The target is a secretion system C-terminal sorting domain-containing protein from Prevotellaceae.

Target sequence: MRMPSATQVAADYEDRVVTVGISRYTGNVQVYVYDANGIVVGYTVSSISGSGTVTLDTSNLPQGDYTLCIILDNATYSGEFLI

Starting antibody Fv, numbered sequentially along each chain: VH: EVQLQQSGVELVRAGSSVKMSCKASGYTFTDYAMNWVKQRPGQGLEWIGYNYAGYGMTAYNEKFKGKTTLTVDKSSSTAYMQLRSLTSEDSAVYFCARSYYEDDKTIIDYWGQGTTLTVSS VL: DIQMTQIPSSLSASLGDRVSISCRASQDIENELNWYQQKPDGTIKLLIYFASKLHSGVPSRFSGSGSGTDYSLTISNLEQEDIATYFCQQLYLVPFTFGGGTKLEIK

Structure prediction before any mutation:
């Protein structure tokens, strides 16, 4: 695994599910999915204590380009993916 | 040999934007993250964020989220940082620095030479 | 954010001396701490990672120690080339914060 370890955030898209793994973090996590026009098409919030996983179902999203945004208290992570 | 070659000195007007570059050589660009660090004259270092090209991920220090955009061009092994709405507070030397991790811990190991930005009114 | 307190802010020593620089974190950082050297020309190089591990090509007169919240960099047998500013950085939690720096001068 090649991701930094401090507030390690790893994201994966498989089987129409976005999975966000978070470690070394306690607090709320907001996860957004934006379409190519910048419209929110997915959202979830979870509480993490120490570490955890947040998932977001994308089964109803059409094929295209999307942006994943993961908001922690101290940092924001973003990345693009294809469905 | 790992090398990080940063773009040249920037002198820009307040209110404008600037985009600086960091060209990497001597390693597989997508295996490592590229970090950006700000150093103001007579002040310490501040971590801005990173782009991890191999994972398509960008992370920002919340302090810099609205100020900066970090991007990469994988085909040229080049990382970019754009700063917007420039003020005198943005006058600094900006470094790129490579990181990897070992045993789930981050190591920042090689640094570029720095790009000096001067913002004039 | 994790605060990194670095002491002293400046240091004057003689060639051949042994000096130590202190770095204290506002919480346990589990040895995820780097030490850097910034030469007068502005170039920055890694010295120590994981609090105590010597980076490749760094002279063995540099050593790192500590755990938990308290860390130190020791330079034995000071040489003229050691004139620099030294920084610690925690890499435990984003944002990866730095100490305020220690400017070392040789007298």
């Amino acid at each position: 695994m090649r991701m930094p370890s401090a507030t390690q955030v790893a994201a994966d898209y498989e089987d129409r599910v976005v999975t966000v793994g978070i470690s070394r973090y306690t607090g709320n996590v907001q996860v957004y999915v934006y379409d190519a026009n910048g419209i929110v098409v997915g959202y979830t919030v979870s509480s993490i204590s120490g570490s955890g996983t947040v998932t977001l179902d994308t089964s109803n999203l059409p094929q295209g380009d999307y942006t994943l945004c993961i908001i922690l208290d101290n940092a924001t992570y973003s990345g693009e993916f294809l469905i | 040999e790992v090398q990080l070659q940063q773009s040249g000195v920037e002198l820009v007007r307040a209110g404008s934007s600037v985009k600086m570059s960091c060209k990497a050589s001597g390693y597989t660009f997508t295996d490592y993250a590229m970090n950006w660090v700000k150093q103001r004259p007579g002040q310490g270092l501040e971590w801005i964020g990173y782009n991890y090209a191999g994972y398509g991920m960008t992370a920002y220090n919340e302090k810099f989220k609205g100020k900066t955009t970090l991007t990469v061009d994988k085909s040229s092994s080049t990382a970019y940082m754009q700063l917007r709405s420039l003020t005198s507070e943005d006058s600094a030397v900006y470094f790129c620095a490579r990181s990897y991790y070992e045993d789930d811990k981050t190591i920042i190991d090689y640094w570029g030479q720095g790009t000096t930005l001067t913002v004039s009114s | 954010d994790i605060q990194m307190t670095q002491i002293p802010s400046s240091l004057s020593a003689s060639l051949g001396d042994r000096v130590s620089i202190s770095c204290r974190a506002s919480q346990d950082i589990e040895n995820e701490l780097n030490w850097y050297q910034q030469k007068p020309d502005g170039t920055i190089k890694l010295l120590i990672y994981f609090a105590s591990k010597l980076h490749s090509g760094v002279p063995s007169r540099f050593s790192g120690s500590g755990s938990g919240t308290d860390y130190s960099l020791t330079i034995s047998n000071l040489e003229q080339e050691d004139i620099a500013t030294y920084f610690c950085q925690q890499l435990y939690l984003v944002p990866f914060t730095f100490g305020g720096g220690t400017k070392l001068e040789i007298k």

All structures and effects here come from computational prediction, not from measurement.

Judge the candidate with VH D31N and Y55F: does binding to the target drop?

Prediction: Yes, it drops. Asp31 in CDR-H1 has no stable contact, while Tyr55 in CDR-H2 rests against target Arg2 and Met3. The candidate cannot be placed reliably, so the cause is unclear.

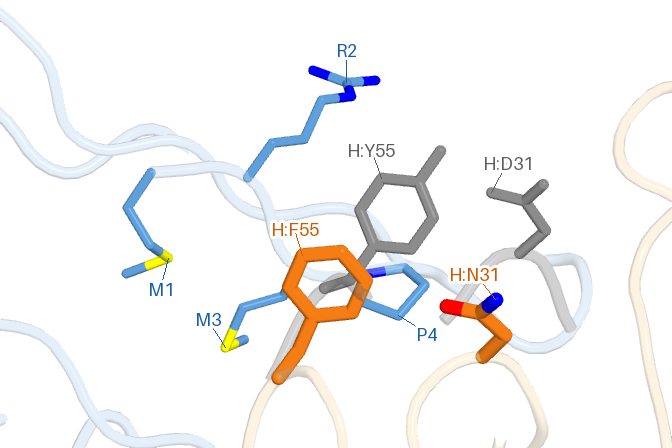
VH Y55F and D31N with target Arg2, Met3 and Pro4, showing old side chains in gray, new ones in orange and target residues in blue. Only one of the repeated predictions is pictured each time, with dashes for its possible hydrogen bonds; only those that persist from model to model count as bonds in the text.

Does VH M57F improve complementarity with the target?

Prediction: No, binding is about the same. Met57 in CDR-H2 touches target Met3 and Ser78, and the phenyl ring also reaches Pro4 and Tyr77. VH Tyr55 loses target Arg2, perhaps offsetting that gain. The starting design remains the running best.

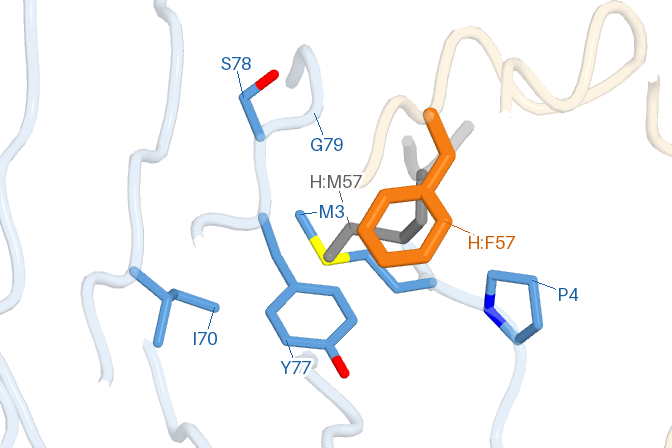
VH M57F with target Met3, Pro4, Tyr77 and Ser78.

Classify VH M57F with VL L93A as affinity-enhancing, affinity-reducing or neutral.

Prediction: Strongly affinity-enhancing, and both substitutions enter the running best. VH Phe57 lies against target Met1, Met3, Ser78 and Gly79. In CDR-L3, Leu93 leans on target Arg24, whereas alanine only grazes Arg24 and Gln8, and neighboring VL Val94 gains a backbone hydrogen bond to Gln8. Since M57F alone is neutral, L93A makes the difference in this pairing, possibly by giving the loop room to settle.

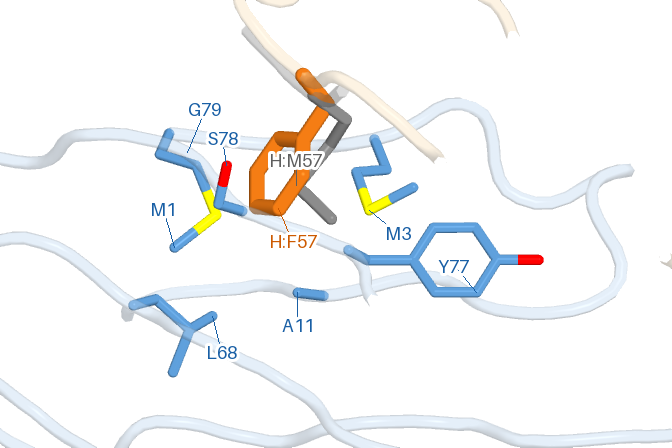
VH M57F with target Met1, Met3, Ser78 and Gly79.

Judge VH Y55F with F57T: does binding drop?

Prediction: Yes, sharply. Tyr55 covers target Arg2, Met3 and Pro4, while Phe57 links the target's N-terminal segment to the strand carrying Ser78. Losing a hydroxyl and a ring together leaves no dependable pose, and their effects cannot be separated.

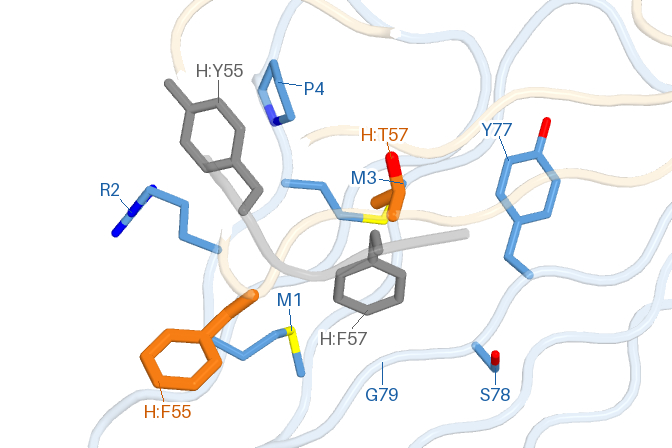
VH Y55F and F57T, laid onto the earlier design's pose, with target Arg2, Met3, Pro4 and Ser78.

Do VH Y52I, Y55F and F57T improve complementarity?

Prediction: No, binding worsens greatly. The previous pair is joined by removal of the Tyr52 ring, which sits against target Pro4. Again the placement is uncertain, so isoleucine's own effect is unknown.

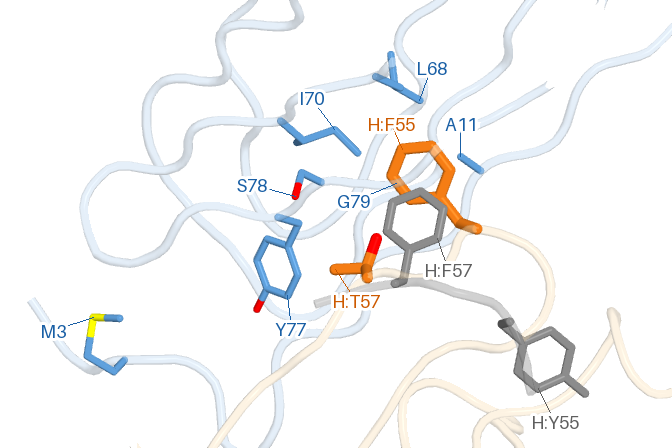
VH F57T and Y55F with target Met3, Tyr77, Ser78 and Gly79.

How would you classify VH F57A with VL Y92W and A93I?

Prediction: Affinity-reducing. VH Ala57 reaches only target Pro4, giving up the ring's contacts. VL Trp92 keeps tyrosine's packing and backbone hydrogen bond with target Arg24 and adds a bond to Thr7, while VL Ile93 presses against Arg24. However, VL Glu32 loses its salt bridge to that arginine. Either chain could be responsible.

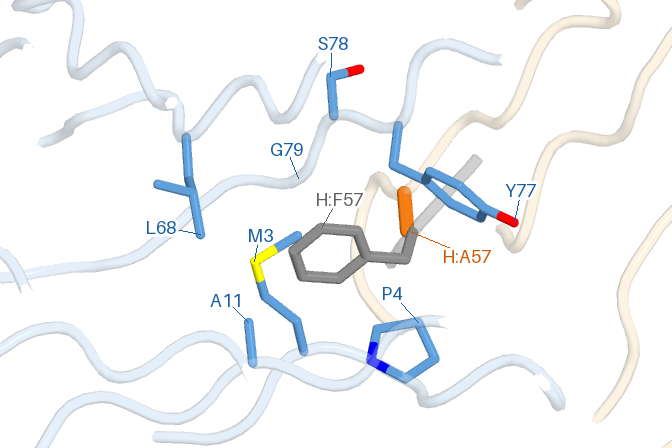
VH F57A with target Met3, Pro4, Ser78 and Gly79.

Judge VH Y55R: does binding drop?

Prediction: No, it climbs, and Arg55 joins the running best. Arginine only brushes target Met1, Arg2 and Pro4, where tyrosine lay firmly against Arg2, Met3 and Pro4. Elsewhere, VH Phe57 gains target Val9 and Ile70 and VH Tyr101 gains Ser5, although VH Tyr52 and Asp104 lose contacts. The benefit may be indirect, coming from a better hydrophobic seat for Phe57.

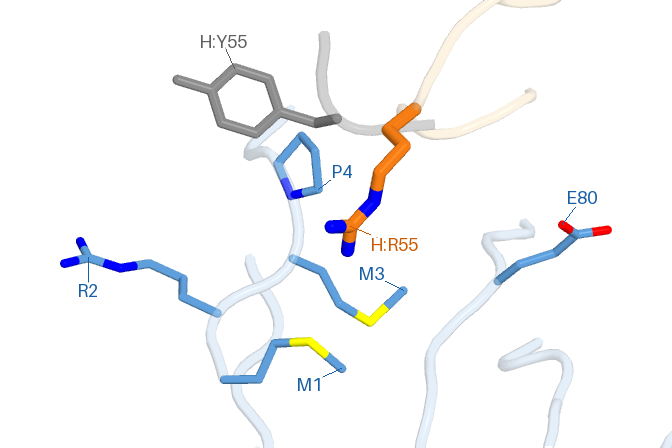
VH Y55R with target Met1, Arg2, Met3 and Pro4.

Do VH A33I, R55Y and G56S improve complementarity?

Prediction: Yes, binding improves, and all three are carried forward. Tyr55 regains its hold on target Arg2, Met3 and Pro4. Where glycine made only glancing contact, Ser56 forms a backbone-to-backbone hydrogen bond with target Glu80, extending CDR-H2's pairing with that strand. Position 33 has no stable contact before or after. VH Tyr52 and Asp104 recover packing, while VH Tyr101 and Thr106 lose hydrogen bonds. No single substitution can take the credit.

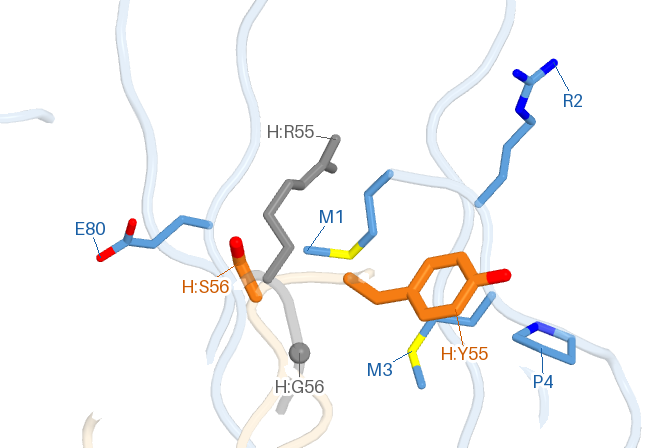
VH R55Y and G56S with target Arg2, Met3, Pro4 and Glu80.

Classify VH D104S with VL Y92K: enhancing, reducing or neutral?

Prediction: Strongly affinity-reducing. Asp104 in CDR-H3 touches target Ala6, and VL Tyr92 holds target Arg24. Lysine would bring a positive charge near that arginine, but with no reliable pose, repulsion is only a guess.

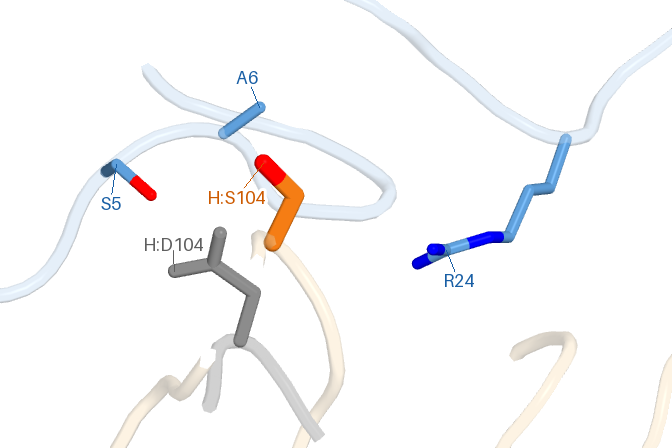
VH D104S with target Ser5, Ala6 and Arg24.

Judge VL Y92T: does binding drop?

Prediction: Yes, steeply. Threonine keeps the backbone hydrogen bond to target Arg24 but loses tyrosine's packing, and the salt bridge from VL Glu32 disappears. The ring probably helps position the arginine for that bridge. A ring alone may not suffice, since the Trp92 candidate also lacks the bridge.

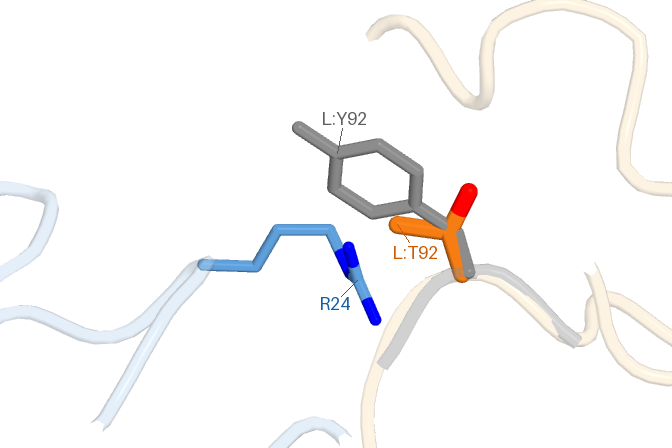
VL Y92T with target Arg24.

Do VH Y55F and Y101N improve complementarity?

Prediction: No, binding worsens greatly. Phe55 touches the same target residues as tyrosine. In CDR-H3, Tyr101 covers target Ala6 and Thr7, but the smaller asparagine reaches only Ala6. That is the visible loss, though the missing hydroxyl at 55 may also matter.

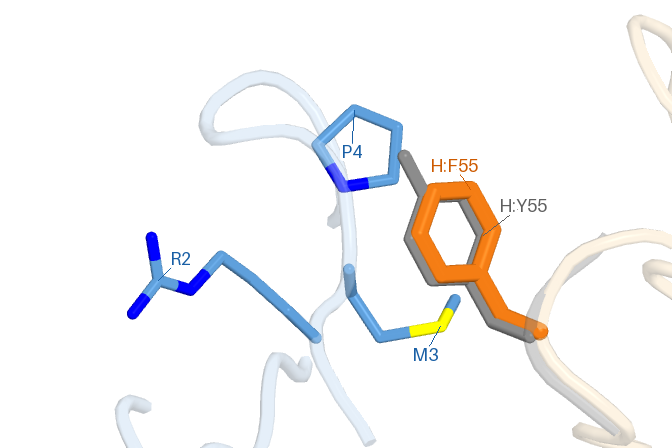
VH Y55F with target Arg2, Met3 and Pro4.

How would you classify VH Y55F and F57T with VL A93I?

Prediction: Strongly affinity-reducing. VH Thr57 keeps target Met3 and Gly79 but loses Ile70, Tyr77 and Ser78, as might be expected of a short, polar side chain. VH Phe55 slips off target Met3, and VH Tyr52 off Thr7. VL Ile93 adds packing against target Arg24 without rescuing the combination.

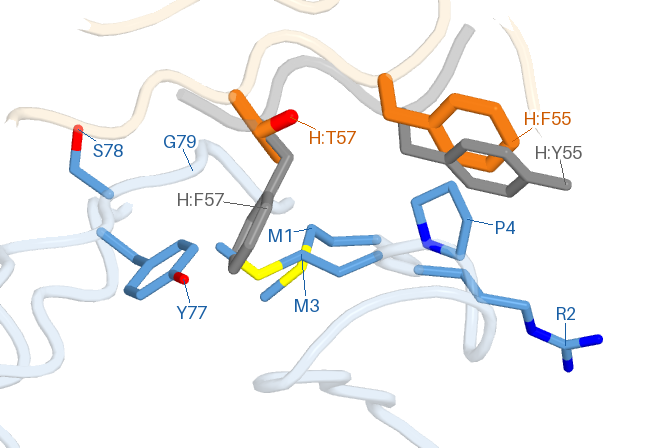
VH F57T and Y55F with target Met3, Pro4, Tyr77 and Ser78.

Judge VH Y52R, T58A and Y101A: does binding drop?

Prediction: Yes, substantially. Tyr52 spans target Met3, Pro4 and Thr7, whereas arginine keeps only Pro4. Ala101 has no stable contact with target Ala6 or Thr7. Ala58 preserves the bond to target Ser78, which runs between backbones. The two lost rings are the likelier cause, though neither is tested alone.

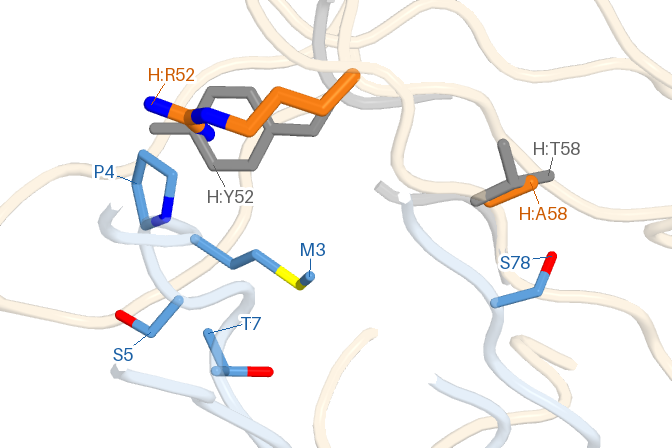
VH Y52R and T58A with target Met3, Pro4, Thr7 and Ser78.

Does VH D104Y improve complementarity?

Prediction: No, binding worsens. Tyrosine keeps aspartate's contact with target Ala6 and adds Ser5, so the contacts do not explain the decline. Touching more of the target need not mean fitting it better.

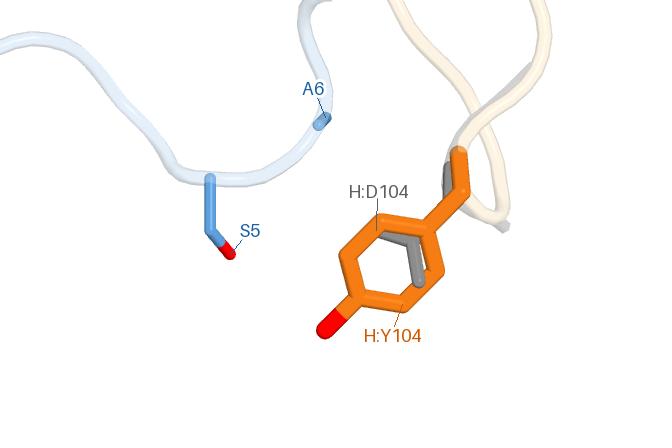
VH D104Y with target Ser5 and Ala6.

Classify VH S56G and F57M with VL A93I: enhancing, reducing or neutral?

Prediction: Strongly affinity-reducing. VH Gly56 loses the backbone bond to target Glu80, perhaps because glycine makes the loop more flexible. VH Met57 retains only target Met3 from the ring's broad patch, while VL Ile93 again leans on target Arg24. A looser CDR-H2 is a plausible cause, but the substitutions act together.

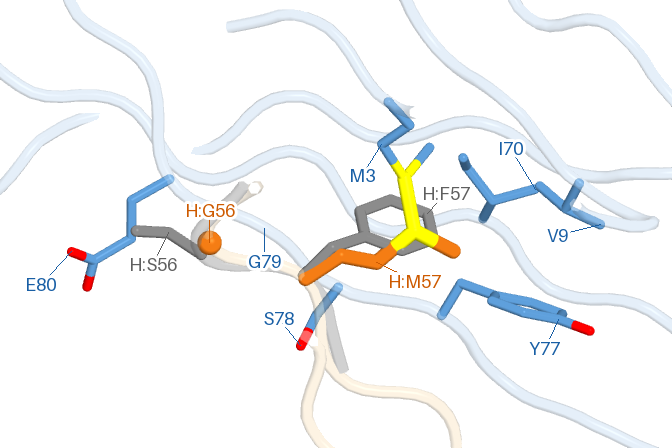
VH F57M and S56G with target Met3, Ile70, Tyr77 and Glu80.

Judge VH Y55P and S56T with VL P95A: does binding drop?

Prediction: Yes, sharply. VH Pro55 keeps target Pro4 but gives up Arg2 and Met3, and VL Ala95 scarcely reaches target Asn74, against which proline rested. VH Thr56 preserves the bond to target Glu80 and adds packing there. VH Phe57 loses target Ile70 and Ser78, and new hydrogen bonds to Ser5 and Thr7 apparently cannot compensate.

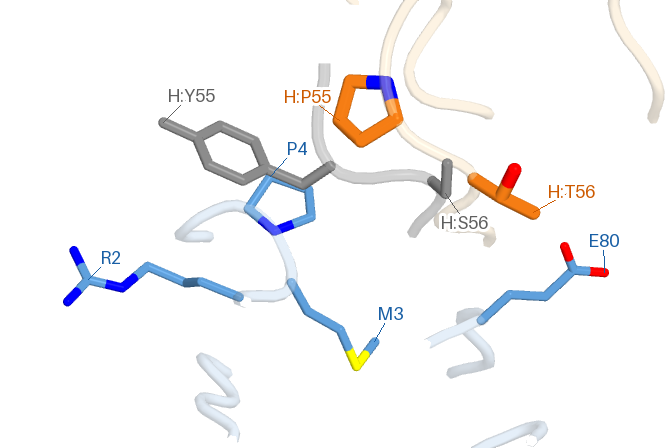
VH S56T and Y55P with target Arg2, Met3, Pro4 and Glu80.

Does VH Y55L improve complementarity?

Prediction: No, binding worsens greatly. Leucine still touches target Arg2, Met3 and Pro4, but its neighbors suffer: VH Tyr52 loses target Thr7, VH Ser56 its bond to Glu80, and VH Phe57 its contact with Ile70. As with arginine, position 55 seems to act through how the whole loop sits.

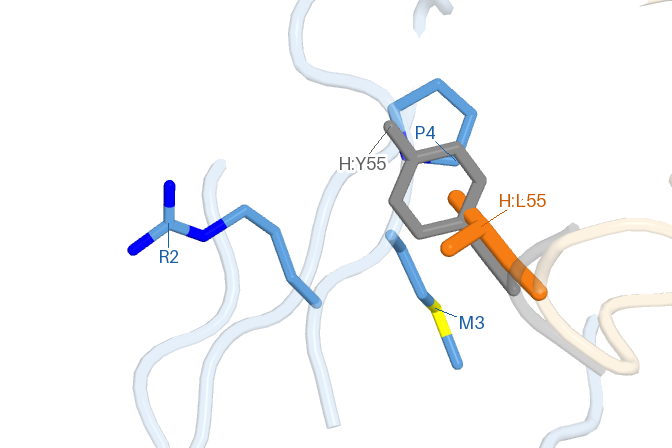
VH Y55L with target Arg2, Met3 and Pro4.

How would you classify VH F57Y?

Prediction: Strongly affinity-reducing. Tyrosine keeps target Met3 but loses Ile70, Tyr77, Ser78 and Gly79. VL Val94 picks up target Tyr77, while VH Tyr52 loses Thr7. The added hydroxyl probably fits poorly in a snug, largely nonpolar site and displaces the ring.

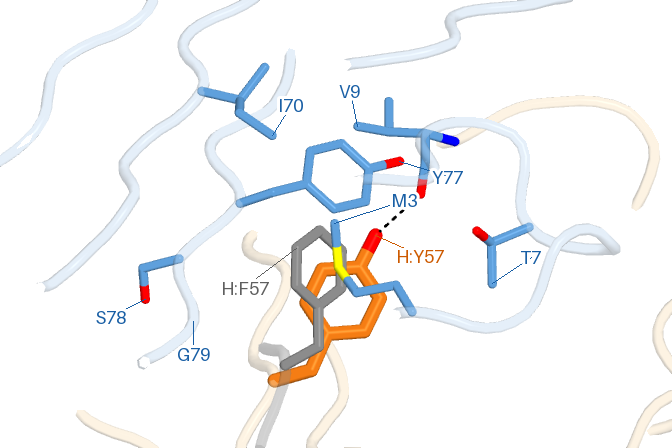
VH F57Y with target Met3, Ile70, Tyr77 and Ser78.

The best design overall carries VH A33I, G56S and M57F and VL L93A, with VH position 55 back to tyrosine. It is predicted to bind far better than the starting design, with a confidently modelled interface.

Final sequence: VH: EVQLQQSGVELVRAGSSVKMSCKASGYTFTDYIMNWVKQRPGQGLEWIGYNYAGYSFTAYNEKFKGKTTLTVDKSSSTAYMQLRSLTSEDSAVYFCARSYYEDDKTIIDYWGQGTTLTVSS VL: DIQMTQIPSSLSASLGDRVSISCRASQDIENELNWYQQKPDGTIKLLIYFASKLHSGVPSRFSGSGSGTDYSLTISNLEQEDIATYFCQQLYAVPFTFGGGTKLEIK

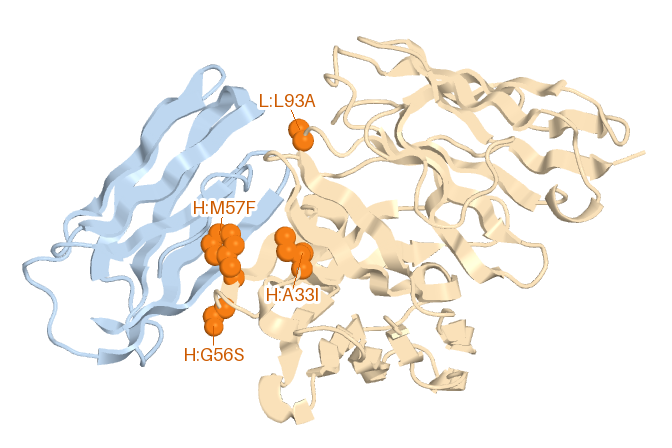
The final complex, with the target in pale blue, the binder in pale orange and side chains that differ from the start as orange spheres.

The predictions favor a binder that pairs along the target's strand, with VH Ser56, Thr58, Tyr60 and Glu62 bonding backbone to backbone with target Glu80, Ser78, Thr76 and Asn74. Beside this pairing, they favor phenylalanine at VH 57 against target Met3, Ile70 and Tyr77, and tyrosines at VH 52, 55 and 101 along the target's N-terminal segment. Arginine also serves at VH 55, while every candidate introducing a nonpolar residue there fares worse.

Around target Arg24, they favor salt bridges from VL Glu30 and Glu32, the ring of VL Tyr92, and a small alanine at VL 93, with VL Val94 and Pro95 meeting target Gln8 and Asn74. They argue against shrinking VL 92, adding a hydroxyl to VH Phe57, or placing leucine at VH 55 or tyrosine at VH 104. Smaller residues at VH 57 and 101 and isoleucine at VL 93 also look unfavorable, though that evidence comes from combined substitutions.